Biochemist: The target is the putrescine utilization regulator from Pseudomonadota: MKKVLEGMPMTLAEFFTFDVEPQQPRVFYQAKELPNLGNDQIKLLLVGTAHERRDIAILKEHYEPGADTGPDMLTHEGQEGGVIIAGSIELTVNNETRVLGPGDSYYFDSKLPHRFRNIGQQVCEIVSASSPPTF

The starting binder is an antibody Fv: VH: EVKLVESGGDLVKPGGSLKLSCAASGFTFSDYGTSWVRQTPDKRLEWVATIMDYFGFTYYPDSVKGRFTISRDNAKNTLYLQIDSLKSEDTAIYFCARLDNSHVMDYWGQGTSVTVSS VL: DIVMTQSPATLSVTPGDRVSLSCRASQTVYTNLHWYQQKSHESPRLLIKFANQLQSGIPSRFSGSGSGSDFTLSINSVEPEDVGVYYCQNGFTTHKTFGGGTKLEIK

The two are predicted to dock like this:
Amino acid sequence: MKKVLEGMPMTLAEFFTFDVEPQQPRVFYQAKELPNLGNDQIKLLLVGTAHERRDIAILKEHYEPGADTGPDMLTHEGQEGGVIIAGSIELTVNNETRVLGPGDSYYFDSKLPHRFRNIGQQVCEIVSASSPPTF
Amino acid sequence: EVKLVESGGDLVKPGGSLKLSCAASGFTFSDYGTSWVRQTPDKRLEWVATIMDYFGFTYYPDSVKGRFTISRDNAKNTLYLQIDSLKSEDTAIYFCARLDNSHVMDYWGQGTSVTVSS
Amino acid sequence: DIVMTQSPATLSVTPGDRVSLSCRASQTVYTNLHWYQQKSHESPRLLIKFANQLQSGIPSRFSGSGSGSDFTLSINSVEPEDVGVYYCQNGFTTHKTFGGGTKLEIK
């Protein structure tokens, strides 16, 4: 190993970085820099946007009063769960509906039809996770 | 091998309509968002539509909103762009692009040419 | 919309030169800034994402730096195959605006 490298004008570390993955991933993100992947009624702020090959998606979600994911209920592969941080949300999963408030949580198989609706008068804030990532 | 192949570009008159297609292969199409980006004759790149696979969210710049409609058929692994009320400024090469998990356009097709001329 | 401004418009260099291409955003995009290369008669290719993350398969002579509104793409030692147009892109907002491009030529 060393004999092959002695004829090169570069350090040993530089030699072995030719096929090394990109620089160390970012760890910390400011609240303002999280991109909104939703819209004005349902904001979906993606945590860890610059992290390559995420195995989980973490979102900061904001539902304006009256926001509704719609009667054509959501379904996708994986699992998801979340905790209500502020306000309230009406969550329907399959045939069961609950109104969740601060500190309440949910967890379900995302294949089950589901719908989120803010029937309250205040913005609902949720921190959620899904695996595999929806984004 | 990820592949995206656009088709349906043509010479059309102002006020006409056109539907572009993008055939995808080499990846699980339904797991990714997709976008259309056009390149005008002056070589500028302009994003014109995005569709996310889950919530059905679609996004357009103001310059094309109301005239362009992005859609997809996951069973056919095909992305579409419906272009209505065509204008001369819509003349461009239209690319489809895949969005990775961080919403970065990591793979692009070869493009299909649209010319709007009277 | 965030306006992306690239300079210079054209850069003529000799193989082996170290070059830097500038991209400025009209508002902060934090580090959510991507670079693409387009060679003649080809589609754009992703080079760098999130300001400084080299895409898999891109030669290590390419690097990126910057944050906020000022970004730089660097090529440590230009090779003839690097001829083309380089675009930066705002990735922070849903309106993914591109810069006007910098054309790299070999003398």
């Amino acid at each position: 190993m060393k004999k092959v490298l002695e004829g090169m004008p570069m350090t040993l570390a530089e030699f072995f970085t030719f096929d090394v993955e990109p620089q160390q991933p970012r760890v910390f993100y400011q609240a303002k820099e999280l991109p909104n992947l939703g819209n004005d009624q349902i904001k979906l702020l993606l945590v860890g946007t610059a992290h390559e090959r995420r195995d989980i998606a973490i979102l900061k979600e904001h539902y304006e009063p009256g926001a509704d994911t719609g009667p054509d209920m959501l379904t996708h592969e994986g699992q998801e769960g979340g905790v209500i941080i502020a306000g309230s949300i009406e969550l329907t999963v399959n045939n069961e509906t609950r109104v969740l408030g601060p500190g309440d949580s949910y967890y379900f198989d995302s294949k089950l039809p589901h719908r989120f609706r803010n029937i309250g008068q205040q913005v609902c804030e949720i921190v959620s996770a899904s695996s595999p990532p929806t984004f | 091998e990820v592949k995206l192949v656009e088709s349906g570009g043509d010479l059309v008159k102002p006020g006409g309509s056109l539907k572009l297609s993008c055939a995808a292969s080499g990846f699980t199409f339904s797991d990714y968002g997709t976008s259309w980006v056009r390149q005008t004759p002056d070589k500028r790149l302009e994003w014109v539509a995005t569709i996310m696979d889950y919530f059905g969210f679609t996004y357009y710049p103001d310059s094309v909103k109301g005239r362009f409609t992005i859609s997809r058929d996951n069973a056919k692994n095909t992305l579409y762009l419906q272009i209505d009320s065509l204008k001369s400024e819509d003349t461009a090469i239209y690319f489809c692009a895949r969005l990775d998990n961080s919403h970065v356009m990591d793979y692009w097709g070869q493009g299909t040419s649209v010319t709007v001329s009277s | 919309d965030i306006v992306m401004t690239q300079s210079p418009a054209t850069l003529s260099v000799t193989p082996g030169d170290r070059v830097s291409l500038s991209c400025r955003a009209s508002q902060t995009v934090y580090t959510n800034l991507h670079w693409y290369q387009q060679k003649s008669h080809e589609s754009p290719r992703l080079l760098i994402k999130f300001a400084n993350q080299l895409q898999s398969g891109i030669p290590s002579r390419f690097s990126g730096s910057g944050s906020g509104s000022d970004f730089t793409l660097s090529i440590n030692s230009v090779e003839p195959e690097d001829v083309g147009v380089y675009y930066c892109q705002n990735g922070f907002t849903t309106h993914k605006t591109f810069g006007g491009g910098t054309k790299l030529e070999i003398k």

Where do they meet?

Structural biologist: Every structure and outcome here is computed, not measured. H: and L: mark the heavy and light chains, numbered sequentially, and unprefixed residues are the target's. CDR-H2 covers L44, L74, H76 and the C-terminal T134 and F135. CDR-H3 reaches L37, T49, R54 and F135, while the light chain lies along K32 to P35 and T49 to E52.

Biochemist: The first variant has M to F at position H:52 and Y to R at L:30. The methionine touches F135, the tyrosine K32 and E33. Is predicted binding better or worse?

Structural biologist: Far worse, so the start stands. No reliable pose emerges, leaving no contacts to explain it. A rigid ring might crowd F135, or arginine might repel K32.

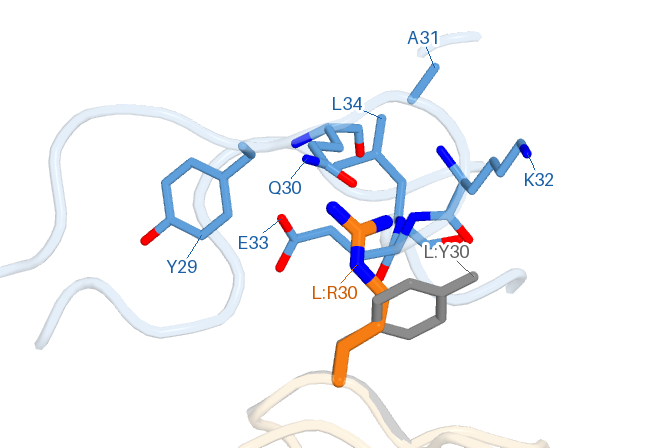
Y to R at L:30, laid onto the earlier pose near K32 and E33, with the old side chain gray, the new orange and the target blue. Here and below, any dashes link polar atoms that lie close in one sampled model; the text goes by what most predictions agree on, which may be fewer bonds.

Biochemist: Take H to D at H:103, which rests against L37 and F135, with F to H at L:50, against T49 and A50. Does computed binding rise?

Structural biologist: No, it falls. L:H50 keeps its neighbours and hydrogen-bonds to the T49 backbone, but H:D103 loses F135, and L:K49 leaves E52. A carboxylate probably suits that hydrophobic patch poorly, though either change could be responsible.

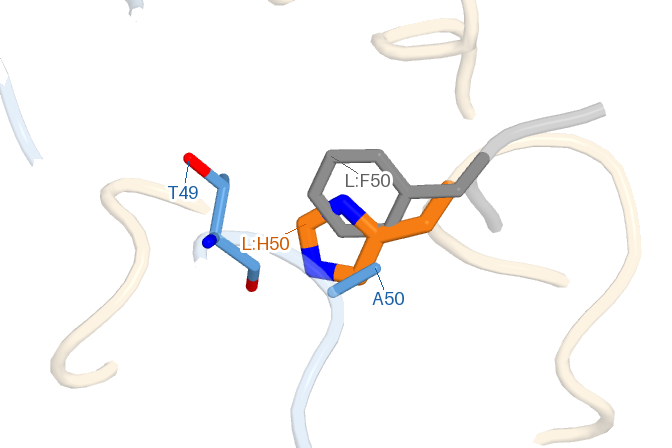
F to H at L:50, beside T49 and A50.

Biochemist: Next is F to H at H:57, which touches G38, with T to E at L:31, which hydrogen-bonds to R26. Is this predicted to bind worse than the start?

Structural biologist: Yes, worse. The pose shifts, and H:H57 meets I42. L:E31 forms a salt bridge with R26 but sits near the like-charged E33, and H:Y59 loses its hydrogen bonds to the L37 and G38 backbone. Those costs may outweigh the bridge.

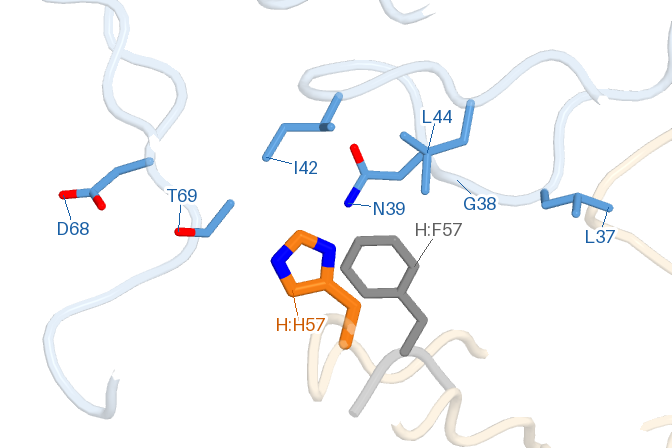
F to H at H:57, near G38 and I42.

Biochemist: What does Y to R at H:54 do to the modelled strength of the complex? The tyrosine lies against H76 and T134.

Structural biologist: It strengthens it, making this the best design so far. In a shifted pose, H:R54 forms a salt bridge with E80, hydrogen-bonds to H76 and S130, and touches F135. Its long, positive side chain apparently reaches polar partners that tyrosine cannot satisfy.

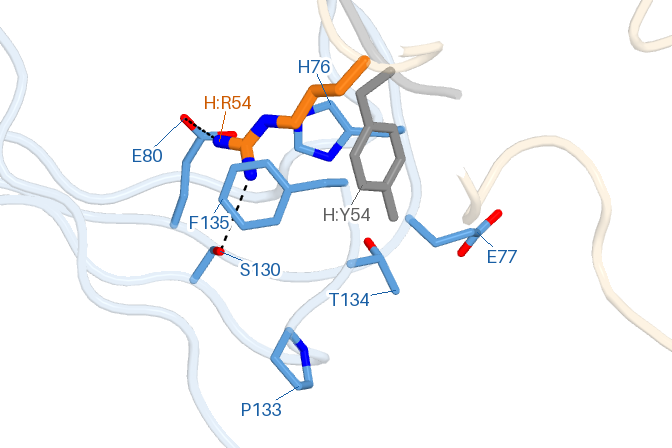
Y to R at H:54, among H76, E80, S130 and F135.

Biochemist: Keeping that, consider Y to E at H:32, which only grazes F135, and Q to L at L:53, which hydrogen-bonds to the A50 backbone. Better or worse in the prediction?

Structural biologist: Worse, so neither stays. H:E32 has no stable target contact, and L:L53 rests against A50 without the hydrogen bond. That loss or the added charge could be the cause.

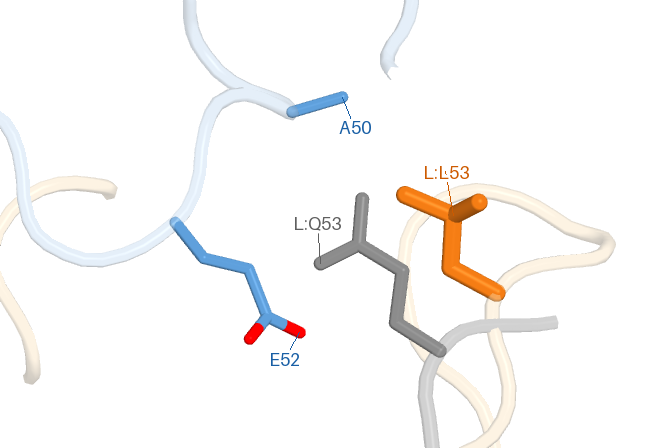
Q to L at L:53, near A50 and E52.

Biochemist: Now D to Y at H:31, which touches T134, with Q to M at L:53, again replacing the glutamine bonded to A50. Does predicted binding rise?

Structural biologist: Yes, it rises, and both carry forward. H:Y31 spreads over E77, P132 and T134, while L:M53 spans A50 and E52. Broader packing plausibly helps, though I can't divide the credit. Evidently the glutamine's hydrogen bond isn't essential.

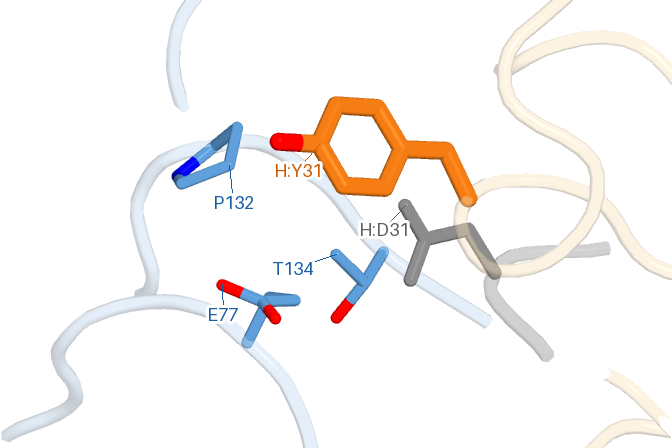
D to Y at H:31, beside E77, P132 and T134.

Biochemist: L:F92 lies along E33, L34 and P35. With F to Y there, is computed binding worse than for the best design so far?

Structural biologist: No, they're comparable, so phenylalanine stays. The tyrosine hydrogen-bonds to the K32 backbone but loses L34. A bond that merely replaces one to water may add little.

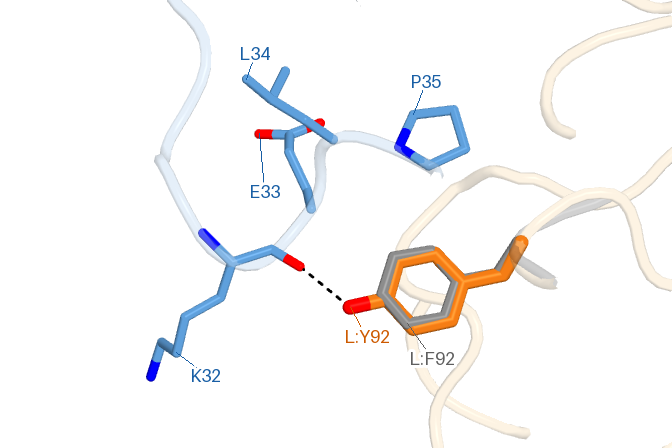
F to Y at L:92, along K32 to P35.

Biochemist: Pair that same F to Y at L:92 with N to S at H:101. The asparagine touches and hydrogen-bonds to target R54, and also bonds to the P133 backbone. What happens to predicted strength?

Structural biologist: Nothing notable, and neither is kept. H:S101 retains the backbone bond to R54 and adds a side-chain one, but loses P133. L:Y92 bonds to K32 and this time keeps L34. The exchanges seem roughly even.

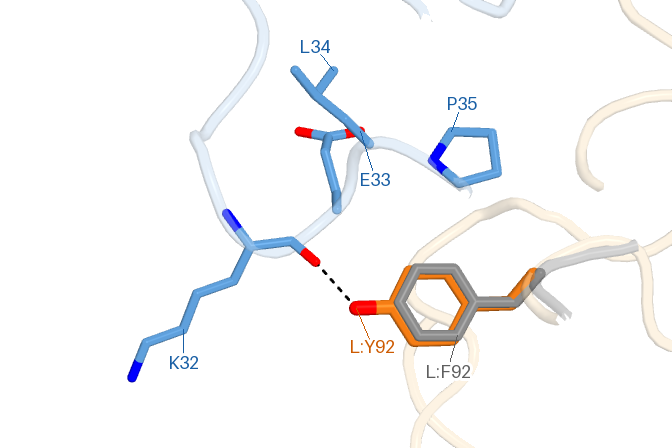
F to Y at L:92 in the paired variant, along K32 to P35.

Biochemist: How about Y to F at H:32, at the fringe of F135, with F to N at L:50, against T49 and A50? Better or worse, as modelled?

Structural biologist: Neither; about the same, so the design is unchanged. H:F32 makes no lasting contact, and L:N50 trades packing for a hydrogen bond to the T49 backbone. That edge seems able to accept a polar partner.

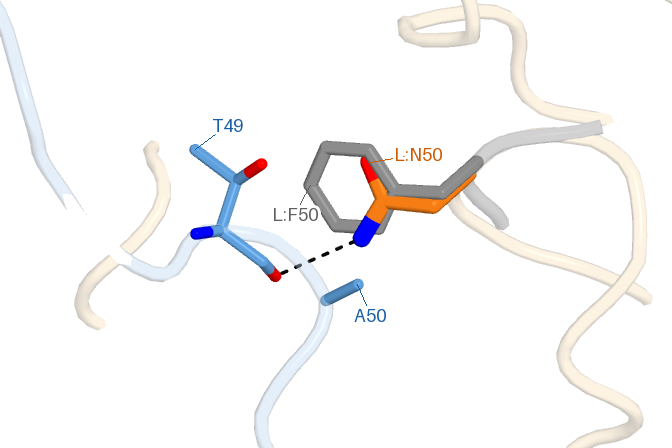
F to N at L:50, beside T49 and A50.

Biochemist: Then Y to A at that marginal H:32, with R to Y at H:54, where arginine engages H76, E80, S130 and F135. Does predicted binding rise?

Structural biologist: No, it falls sharply. H:Y54 still touches H76 and F135, but the links to E80 and S130 vanish, and H:A32 holds no steady contact. Losing arginine probably matters, given its earlier solo gain, though alanine may also remove support for the loops.

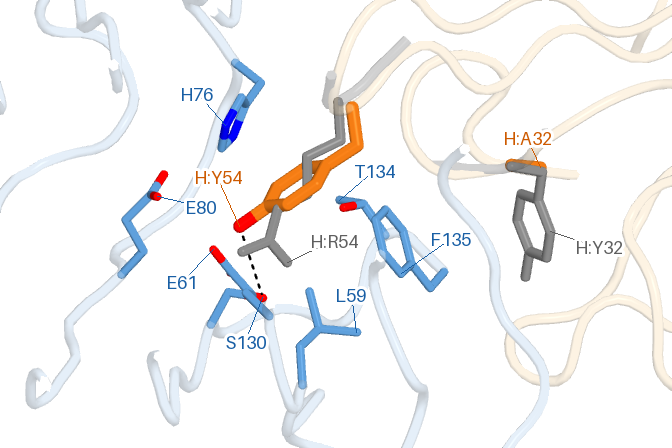
R to Y at H:54 and Y to A at H:32, with H76, E80, S130 and F135.

Biochemist: Try R to N at H:54, the partner of E80, with F to K at L:92, along E33 to P35. Is it expected to bind worse?

Structural biologist: Yes, far worse. The pose shifts, and H:N54 has no consistent target contact. L:K92 gains hydrogen bonds to the backbone of K32, L34 and N36 but leaves P35. Asparagine is presumably too short, and lacks the charge, to replace arginine, although lysine may share the blame.

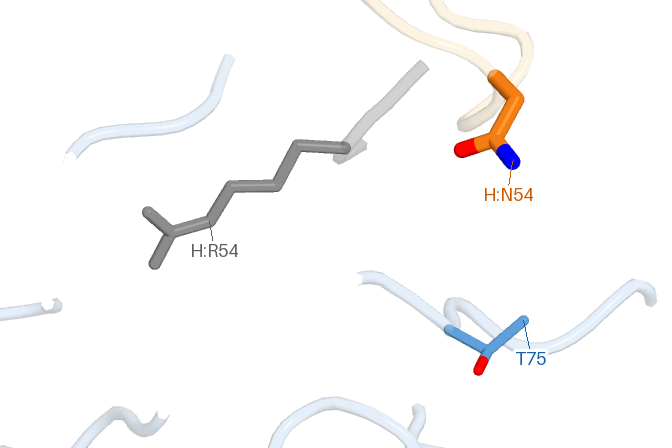
R to N at H:54, with the old binder laid onto the new pose, near T75.

Biochemist: What does N to D at H:101 alone do to computed strength? The asparagine contacts target R54 and the P133 backbone.

Structural biologist: Very little, so asparagine stays. H:D101 makes a salt bridge with R54 and loses the bond to P133. The cost of stripping water from the charges may cancel their attraction.

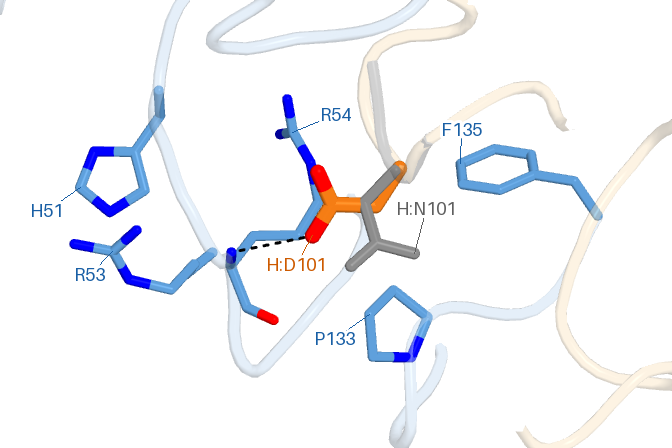
N to D at H:101, near target R54 and P133.

Biochemist: Consider D to A at H:53, whose backbone bonds to that of F135, with T to A at L:94, which touches L37. Better or worse in the prediction?

Structural biologist: Better, and both join the best design so far. H:A53 only skims F135, while L:A94 keeps L37 and gains a backbone hydrogen bond with N36. A smaller residue may let CDR-L3 settle closer, and removing an acid near the target's C-terminus may ease repulsion, but neither change is isolated.

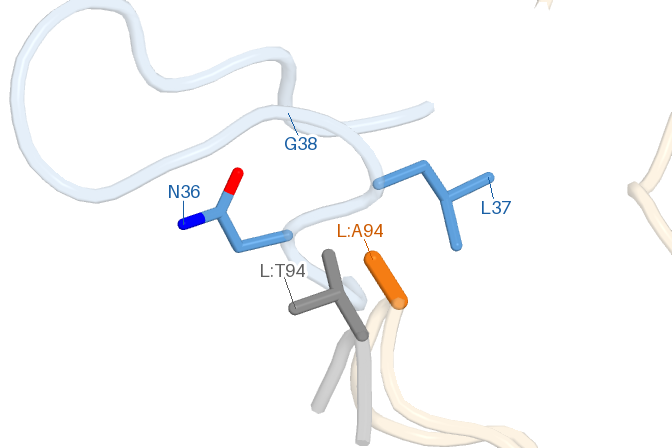
T to A at L:94, beside N36, L37 and G38.

Biochemist: Now Y to N at H:31, which covers E77, P132 and T134, with S to Y at H:102, which hydrogen-bonds to the T49 backbone and target R54. Does modelled binding rise?

Structural biologist: No, it falls. H:N31 retains only T134. H:Y102 still bonds to R54 and reaches the H51 backbone, but H:M52 loses F135 and L:F50 loses A50. Reduced coverage at H:31, or bulk at H:102 displacing neighbours, could explain it.

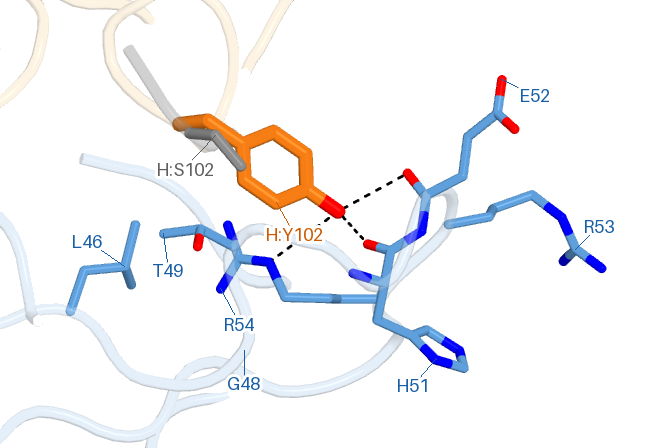
S to Y at H:102, near T49, H51 and target R54.

Biochemist: Take N to S at H:101, against target R54 and P133, with Y to F at L:30, against K32 and E33. Is predicted binding worse?

Structural biologist: No, it's comparable, and neither is adopted. Both residues keep those neighbours, with serine hydrogen-bonding to R54. The hydroxyl at L:30 looks dispensable.

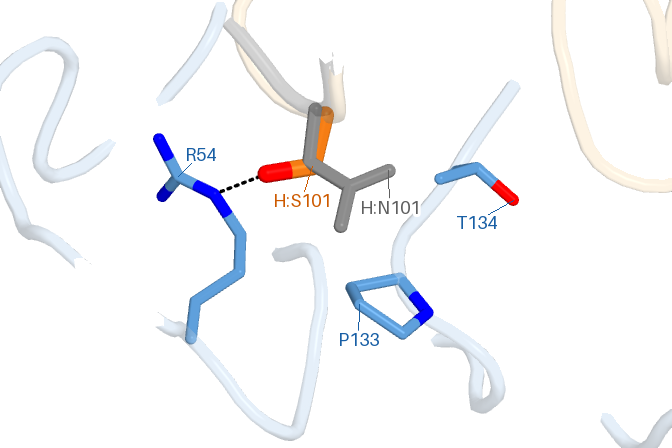
N to S at H:101, near target R54 and P133.

Biochemist: And Y to D at L:30, over K32 and E33, with G to I at L:91, which just brushes P35 and L37? What happens to the predicted strength?

Structural biologist: It weakens. L:D30 loses K32 and sits against E33, a like charge. L:I91 merely grazes P35, and neighbouring L:F92 loses L34. Repulsion, the missing ring or crowding in CDR-L3 could each contribute.

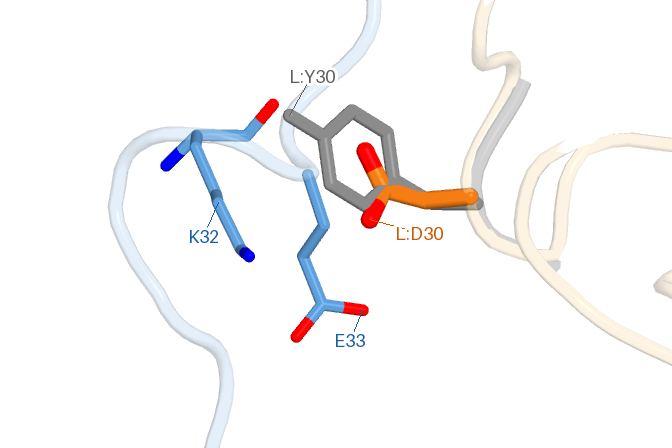
Y to D at L:30, near K32 and E33.

Biochemist: Which design comes out best overall?

Structural biologist: The one carrying H:Y31, H:A53, H:R54, L:M53 and L:A94. It is predicted to bind far better than the start, with a confidently modelled interface. Its sequence is: VH: EVKLVESGGDLVKPGGSLKLSCAASGFTFSYYGTSWVRQTPDKRLEWVATIMARFGFTYYPDSVKGRFTISRDNAKNTLYLQIDSLKSEDTAIYFCARLDNSHVMDYWGQGTSVTVSS VL: DIVMTQSPATLSVTPGDRVSLSCRASQTVYTNLHWYQQKSHESPRLLIKFANMLQSGIPSRFSGSGSGSDFTLSINSVEPEDVGVYYCQNGFTAHKTFGGGTKLEIK

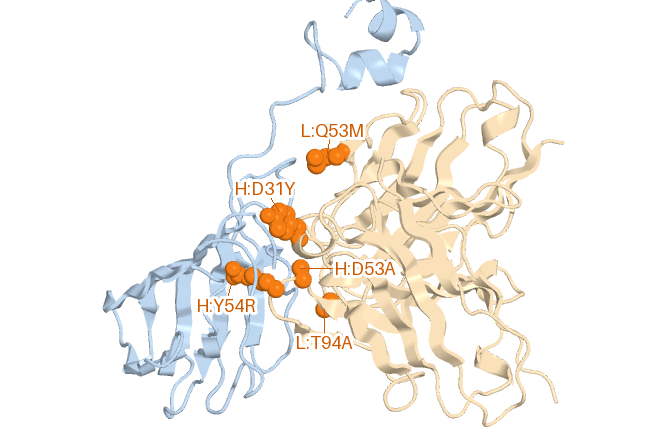
The final complex, target pale blue and binder pale orange, with side chains that differ from the start as orange spheres.

Biochemist: So what does this target want from a binder?

Structural biologist: Most clearly, the predictions favor arginine at H:54, reaching E80 and S130. Around it they favor hydrophobic cover, with H:M52, H:F55 and H:F57 over the surface formed by I42, L44, L59 and F135, and H:H103 against L37 and F135. A broad ring suits H:31, and a small polar residue suits H:101 and probably H:102, facing target R54. In the light chain they favor aromatics at L:30 and L:92 along K32 to P35. Methionine at L:53 and alanine at H:53 and L:94 also do well, though only as parts of paired changes.

They argue against giving up H:R54 and, less firmly because those changes come in pairs, against acids near E33 or the L37 and F135 patch, and extra bulk at H:52, H:102 or L:91. An added hydrogen bond or salt bridge alone is no guarantee of better predicted binding.